The target is the bacterial tellurium resistance protein TerW.

Target sequence: MQLSTRQARVYKLATILGPGKPVTAAKIITALACSEPTLTRALKDLRESYSADIKYSKASHAYQLVDPGLLNKKQLRRMSEALTANAQLKPAQTVNVVSLDKEKKKAVSLSLKMSILQKIELISMLSGVTRSEAVEMIVGEYADRLIREIKAEQKAGE

Starting minibinder: SEIEDLEEEIRLAGHDLRMFRRQMREAAKDMGSRGNRAAFRLAAASYQATRLRKRELQRQLRRARQ

Predicted structure:
């Protein structure tokens, strides 16, 4: 059975907190690969869907499952099994994205205005990445929006 | 509702993207460090995966609004 990204996040959070020991937000964020607002929503989902009582310690910035509610051992095993099954459907996707990006590099020669090259070099220097990586960052941030705008203009011109 | 859930997930993906960009910038301060190079690669992979997910969510939201 395939889990949505939101469902998988909640299940993984449940397995992390299920033992009942405090776990720092930093460890959870690393394990879930998410920001604090996303973690806050996953905690809310877990509290609401499973009646879980999760305490927060401000001093240690850590969360602890203090009353499992519906997250008994059987439920946690089911969630772990669902995550394992879902990983068989999803890990190739994640690995393929990273592997394809790294393995499918192709050398390209471009003639650029000096002002554009200077901006690429500045991004490269500020971010500590190669010029190629800087270009990839810029394209990744803006290209899809630009493609949509170009397509919309072509349709309007027809 | 489905539309509200999608809108929230898109907002959350935005927060995730900003975090990964900050992580890349922090790791990039010293790329001579093996730990920083590894942290950069992980954050970049996460950024790209989240960007693809956000794009898909936006497509689903457009369909839900039709």
């Amino acid at each position: 059975m395939q889990l949505s990204t939101r469902q998988a996040r909640v299940y993984k959070l449940a397995t992390i907190l299920g033992p009942g020991k405090p776990v720092t937000a930093a460890k959870i964020i690393t394990a879930l690969a998410c920001s604090e607002p996303t973690l806050t929503r996953a905690l809310k989902d877990l509290r609401e869907s499973y009646s879980a009582d999760i305490k927060y310690s401000k001093a240690s910035h850590a969360y602890q499952l203090v009353d499992p509610g519906l997250l008994n051992k059987k439920q946690l095993r089911r969630m772990s099994e669902a995550l394992t099954a879902n990983a068989q459907l999803k890990p190739a996707q994640t690995v393929n994205v990273v592997s394809l990006d790294k393995e499918k590099k192709k050398a390209v020669s471009l003639s650029l205005k000096m002002s554009i090259l200077q901006k690429i070099e500045l991004i490269s220097m500020l971010s500590g990445v190669t010029r190629s990586e800087a270009v990839e960052m810029i394209v990744g941030e803006y290209a899809d929006r630009l493609i949509r705008e170009i397509k919309a203009e072509q349709k309007a011109g027809e | 509702s489905e539309i509200e859930d999608l809108e929230e997930e898109i907002r959350l993906a935005g927060h995730d993207l900003r975090m990964f960009r900050r992580q890349m910038r922090e790791a990039a301060k010293d790329m001579g460090s093996r730990g920083n190079r590894a942290a950069f690669r992980l954050a970049a992979a996460s950024y790209q995966a989240t960007r693809l997910r956000k794009r898909e969510l936006q497509r689903q939201l457009r369909r839900a609004r039709q």

The structures here are computed rather than measured, so every effect on binding drawn from them is a prediction.

## Round 1: Position 56

With the starting design as the baseline, what follows from E to Q at position 56, where the binder has no steady contact with the target?

Computed binding is about the same. Q56 also stays off the target, while the pose shifts and binder E9 loses its salt bridge to target R6, apparently at little cost. The baseline stands.

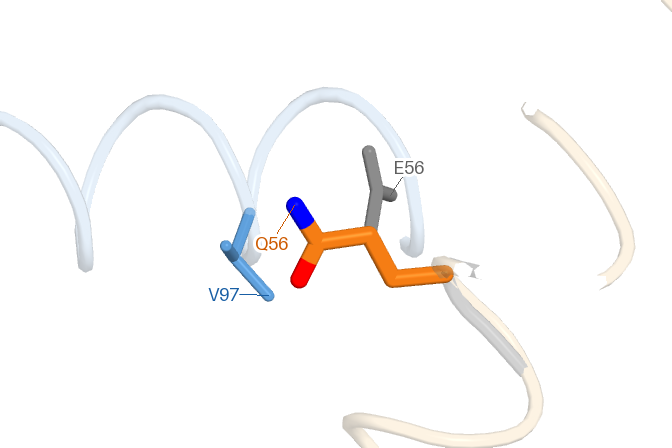
E to Q at position 56 on the new pose, with the old side chain gray, the new one orange and target V97 blue. In every panel, a dashed line is a polar contact in that particular model; only those that persist from model to model count as bonds in the text.

## Round 2: Position 20

Binder F20 rests against target A33. What does F to I at position 20 do?

It is predicted to impair binding severely, and the binder can no longer be placed reliably. Both residues are hydrophobic, so the ring's shape or reach probably matters.

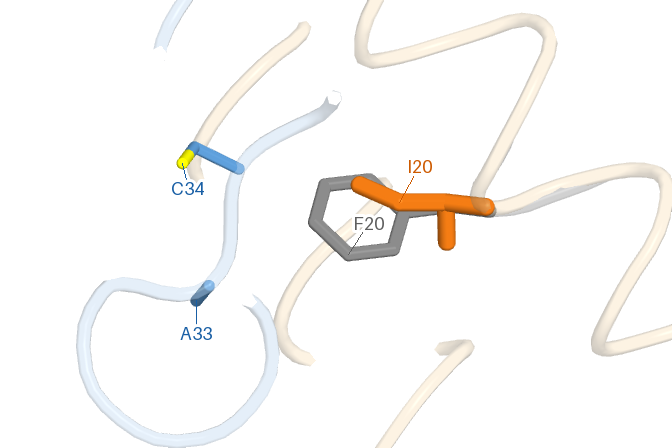
F to I at position 20, overlaid on the baseline pose with target A33 and C34.

## Round 3: Positions 8, 21 and 48

Binder E8 and R21 form salt bridges with target R41 and E141, respectively, and binder Q48 touches target V97. How do E to W at position 8, R to N at position 21 and Q to K at position 48 fare?

Computed binding goes down sharply, leaving the pose uncertain. Lost charge pairing is a plausible cause, though no replacement can be singled out.

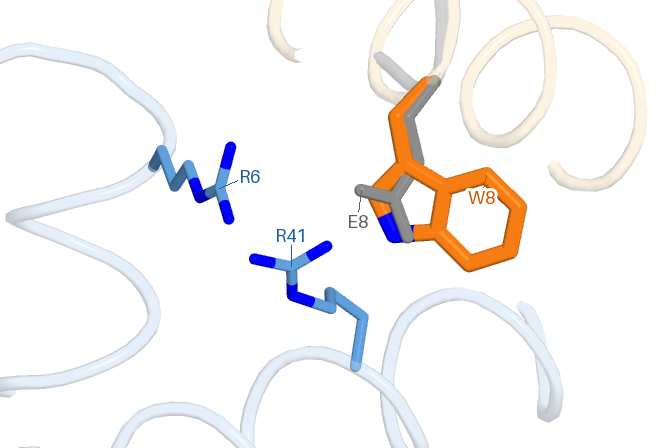
E to W at position 8, overlaid on the baseline pose with target R6 and R41.

## Round 4: Positions 19, 46 and 52

Binder M19 lies against target I29, C34 and S35, while binder S46 grazes target A33 and binder L52 grazes target V97. What comes of M to K at position 19, S to N at position 46 and L to A at position 52?

The variant is expected to be a much weaker binder and has no dependable pose. One suspect is lysine's charge, which would meet a largely nonpolar patch.

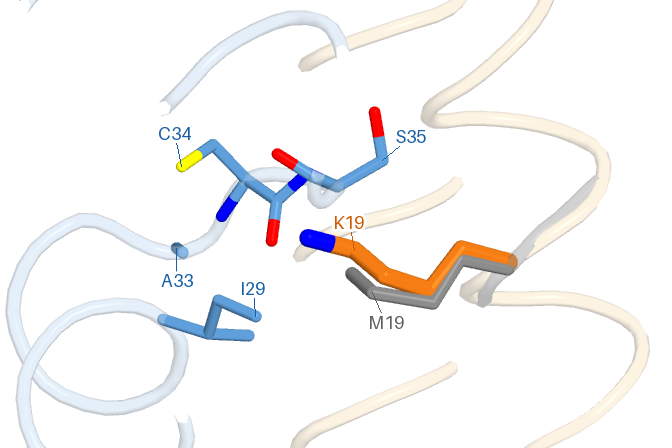
M to K at position 19, overlaid on the baseline pose with target I29, C34 and S35.

## Round 5: Arginine at position 19

What if M to R at position 19, facing the same patch, accompanies S to N at position 46 and L to A at position 52?

Computed binding again goes far down, with no trustworthy placement. This fits a patch that disfavors positive charge, although the accompanying replacements could contribute in both rounds.

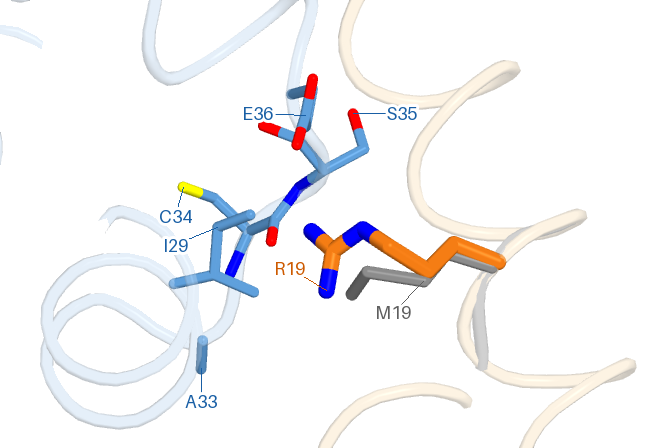
M to R at position 19, overlaid on the baseline pose with target I29, C34, S35 and E36.

## Round 6: Position 21

Binder R21 pairs with target E141. What is the effect of R to E at position 21 alone?

The replacement is predicted to impair binding greatly, and the pose is unresolved. Reversing the charge probably turns attraction to E141 into repulsion.

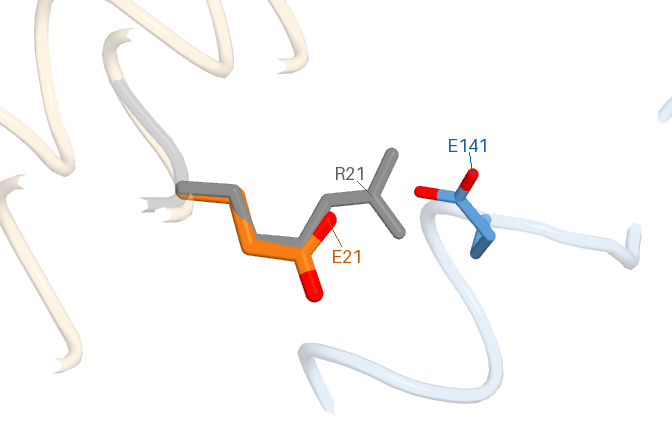
R to E at position 21, overlaid on the baseline pose with target E141.

## Round 7: Positions 24, 28 and 55

Binder M24, A28 and R55 have no lasting target contacts. What happens with M to R at position 24, A to Y at position 28 and R to L at position 55?

Computed binding goes down steeply, and no clear pose emerges. The baseline's contacts do not explain this loss.

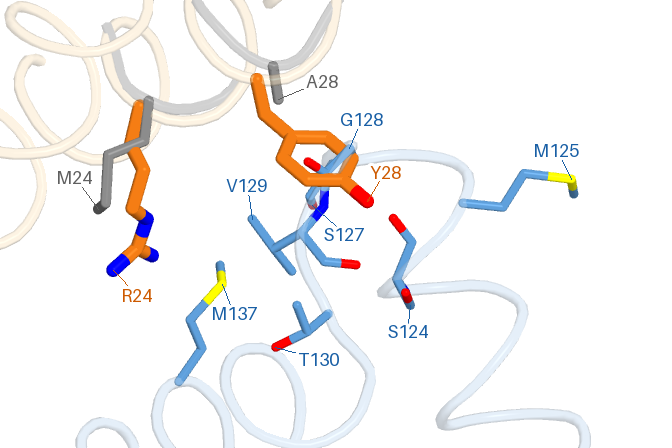
M to R at position 24 and A to Y at position 28, overlaid on the baseline pose with target residues including M125, V129 and M137.

## Round 8: Positions 9, 24 and 31

Binder E9 forms salt bridges with target R6 and R9, binder M24 has no steady partner, and binder loop residue M31 brushes target G128. How does the design respond to E to Y at position 9, M to F at position 24 and M to L at position 31?

A far weaker binder is expected, and its placement is doubtful. Tyrosine lacks the negative charge that complements those arginines, which may explain part of the loss.

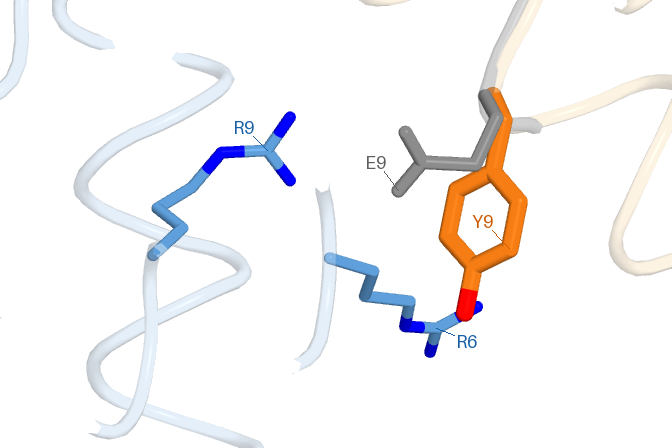
E to Y at position 9, overlaid on the baseline pose with target R6 and R9.

## Round 9: Positions 12, 19 and 51

Binder L12 nestles against target P37, T38 and R41, binder M19 covers the target's I29 patch, and binder R51 makes no regular contact. What results from L to Q at position 12, M to A at position 19 and R to A at position 51?

Together they are predicted to impair binding heavily, with no convincing pose. A polar residue at 12 and a small one at 19 could each sacrifice hydrophobic packing.

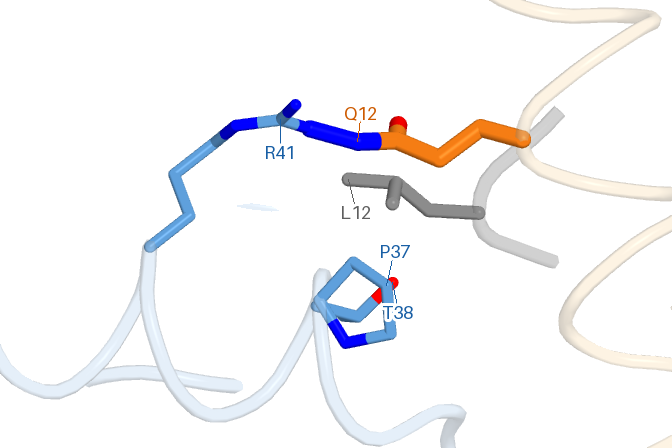
L to Q at position 12, with target P37, T38 and R41.

## Round 10: Positions 12, 47 and 48

Binder L12 sits by target P37, binder Y47 hydrogen-bonds to target E141, and binder Q48 meets target V97. What about L to T at position 12, Y to K at position 47 and Q to M at position 48?

Computed binding goes down a long way, and new contacts cannot be assigned. Threonine may be too short or polar to replace leucine, but its effect is not isolated.

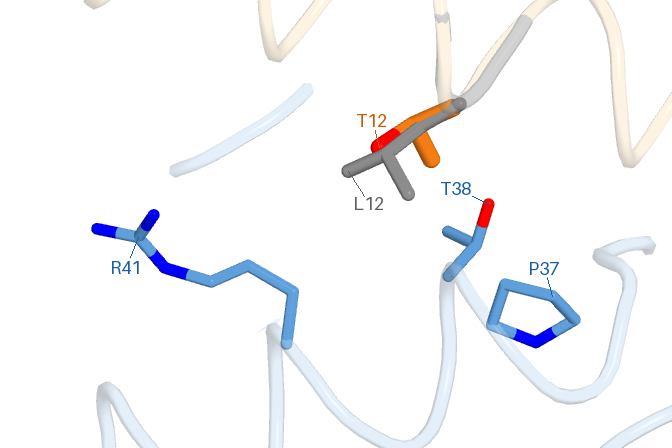
L to T at position 12, overlaid on the baseline pose with target P37, T38 and R41.

## Round 11: Positions 21, 52 and 53

Binder R21 pairs with target E141, binder L52 skims target V97, and binder R53 touches target T5 near the positive target R9. What do R to E at position 21, L to R at position 52 and R to E at position 53 produce?

This is expected to be a much weaker binder, without a reliable pose. The reversal at 21 was enough for that in round 6, so little can be inferred about the other replacements.

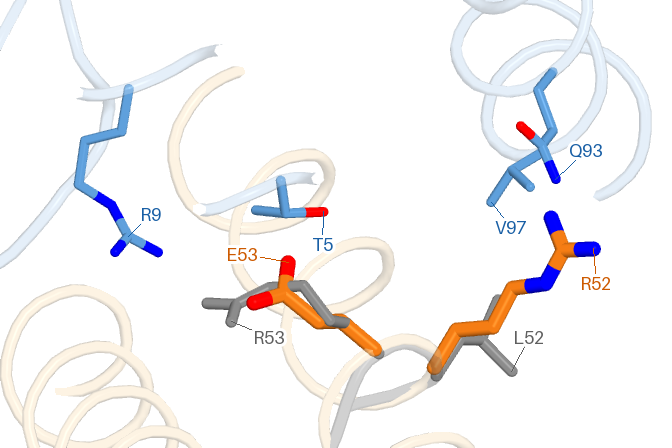
R to E at position 53 and L to R at position 52, overlaid on the baseline pose with target T5, R9, Q93 and V97.

## Round 12: Positions 40, 47 and 55

On the binder's second helix, F40 contacts target V129, Y47 hydrogen-bonds to target E141, and R55 has no steady partner. What follows from F to W at position 40, Y to S at position 47 and R to D at position 55?

Computed binding holds roughly level, and the baseline stays. In a shifted pose, W40 meets target M137, while S47 and D55 make no lasting contact. The Y47 hydrogen bond seems dispensable, unless the other changes compensate.

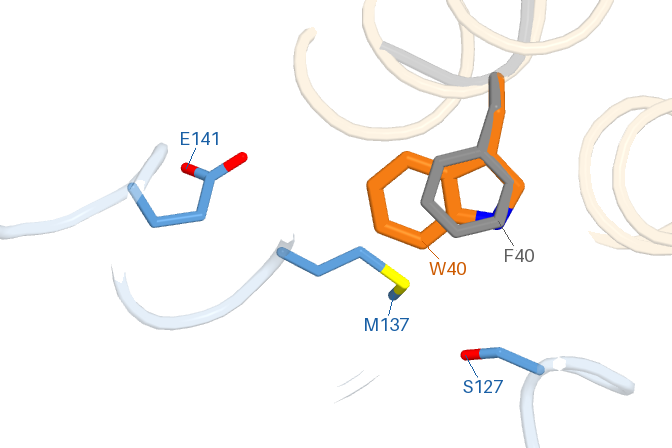
F to W at position 40 on the new pose, with target S127, M137 and E141.

## Round 13: Positions 20, 48 and 53

Binder F20, Q48 and R53 touch target A33, V97 and T5, respectively. How do F to W at position 20, Q to H at position 48 and R to S at position 53 turn out?

The combination is predicted to impair binding. W20 keeps the A33 contact, H48 meets target V95, and S53 only grazes T5. The pose shifts and binder E8 loses its packing against target R41, which may contribute.

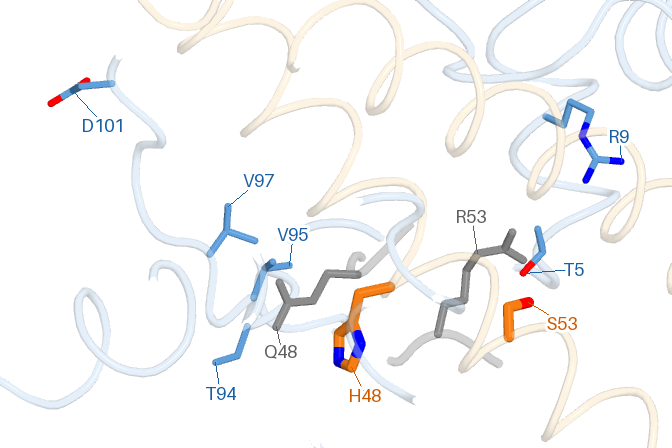
Q to H at position 48 and R to S at position 53, with target T5, R9, V95 and V97.

## Round 14: Position 12

What does L to V at position 12 do alone, where leucine contacts target P37, T38 and R41?

Computed binding goes down drastically, and the pose becomes uncertain. Valine is hydrophobic but shorter and branched nearer the backbone, so leucine's reach and shape probably matter. The losses in the glutamine and threonine variants are consistent with this.

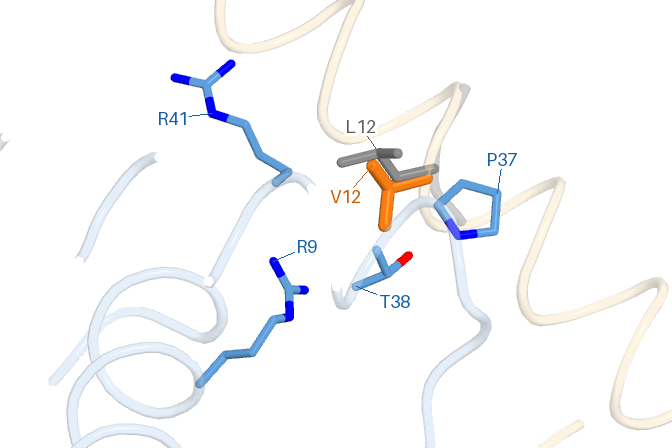
L to V at position 12, overlaid on the baseline pose with target P37, T38 and R41.

## Round 15: Position 19

Binder M19 lies against target I29, C34 and S35. What does M to F at position 19 do?

It is predicted to improve binding, and this variant becomes the baseline. F19 keeps the same partners, although the pose shifts and packing is lost between binder E8 and target R41 and between binder L12 and target T38. A broad, rigid ring may cover the nonpolar patch better than methionine, which also fits the losses in variants with lysine, arginine or alanine here.

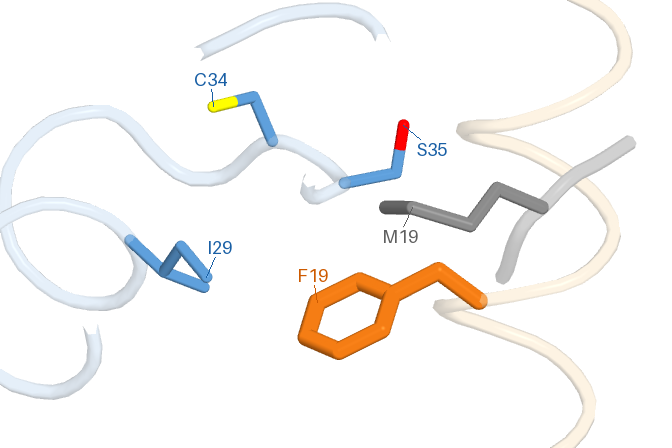
M to F at position 19, with target I29, C34 and S35.

## Round 16: Positions 5, 46 and 53

In this baseline, binder D5 pairs with target R6, binder S46 has no steady contact, and binder R53 touches target T5 near target R9. What comes of D to E at position 5, S to N at position 46 and R to I at position 53?

Computed binding goes up greatly, and all three replacements join F19 in the baseline. E5 keeps the R6 salt bridge, N46 brushes target A33, and I53 lightly touches T5. As the pose shifts, binder F20 gains contact with target C34 and binder E9 loses its bridge to R6. Relieving repulsion from R9 may help, as may glutamate's longer reach, but neither is isolated, and the variants that removed R53 in rounds 11 and 13 lost ground.

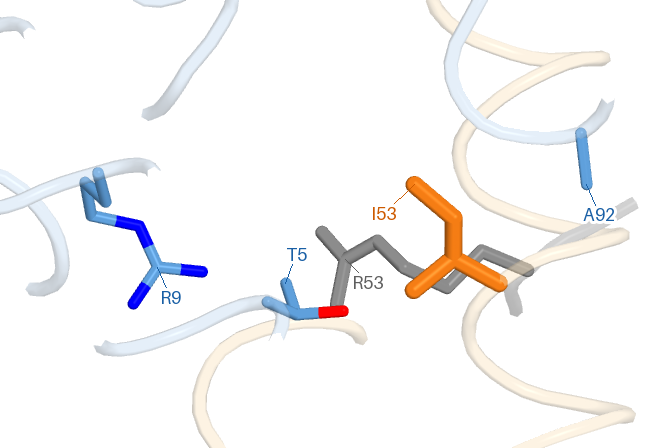
R to I at position 53, with target T5, R9 and A92.

## Round 17: Position 56 again

Binder E56 still has no steady target partner. How does E to Q at position 56 fare on the updated baseline?

Predicted binding is essentially unchanged, so the baseline keeps E56. The pose shifts and binder Q48 reaches target M137, but Q56 remains unengaged, probably explaining its neutrality.

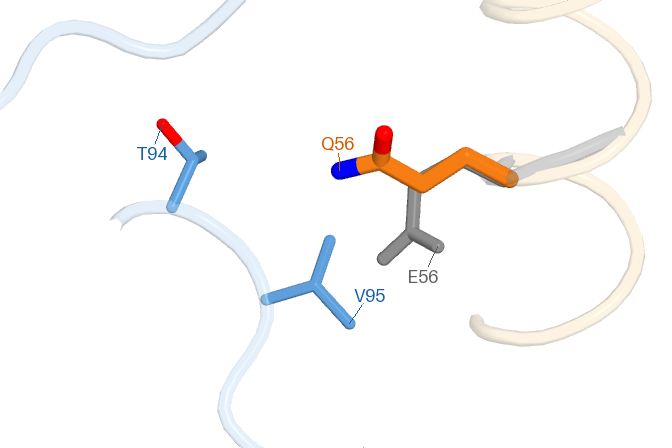
E to Q at position 56 on the new pose, with target T94 and V95.

## Round 18: Positions 9, 49 and 53

Binder E9 lies against target R6 and pairs with target R9, binder A49 has no regular contact, and binder I53 grazes target T5. What results from E to W at position 9, A to V at position 49 and I to T at position 53?

The variant is expected to be a weaker binder and is not kept. W9 rests against target R6 and R41 but cannot form the R9 salt bridge, while V49 and T53 have no steady partners. In the shifted pose, binder E5 gains a bridge to R41 and binder F20 loses target C34. As in round 8, losing the charge at 9 is a plausible but unisolated cause.

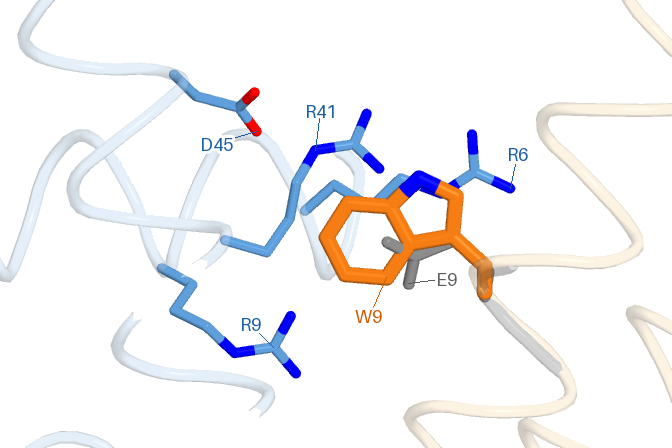
E to W at position 9 on the new pose, with target R6, R9, R41 and D45.

## What the predictions favor

The best design comes from round 16 and carries E5, F19, N46 and I53. It is expected to be a much stronger binder than the start, and its interface is modelled with confidence.

Final sequence: SEIEELEEEIRLAGHDLRFFRRQMREAAKDMGSRGNRAAFRLAAANYQATRLIKRELQRQLRRARQ

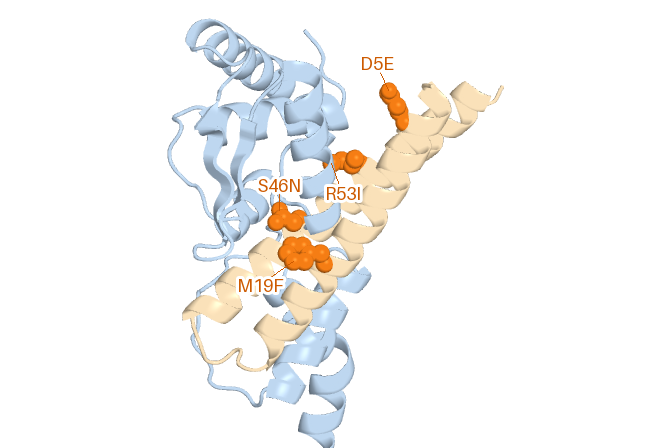
The final complex, with the target pale blue, the binder pale orange and side chains that differ from the start as orange spheres.

The binder's first helix carries the interface. The predictions favor acidic residues at binder positions 5, 8 and 9, facing target R6, R41 and R9, respectively. They also favor well-fitted hydrophobic residues: binder L12 against target P37, T38 and R41, binder F19 against target I29, C34 and S35, and binder F20 against target A33 and C34. Binder H15 touches target P37 and binder D16 hydrogen-bonds to target S35 and T38, though neither is varied here.

The clearest things to avoid in the binder are valine at 12, isoleucine at 20 and glutamate at 21, each predicted to impair the starting design's binding severely on its own. Combined replacements suggest, less firmly, avoiding aromatic residues at 8 and 9 and positive or very small residues at 19, and using an uncharged residue such as isoleucine at 53, near target R9.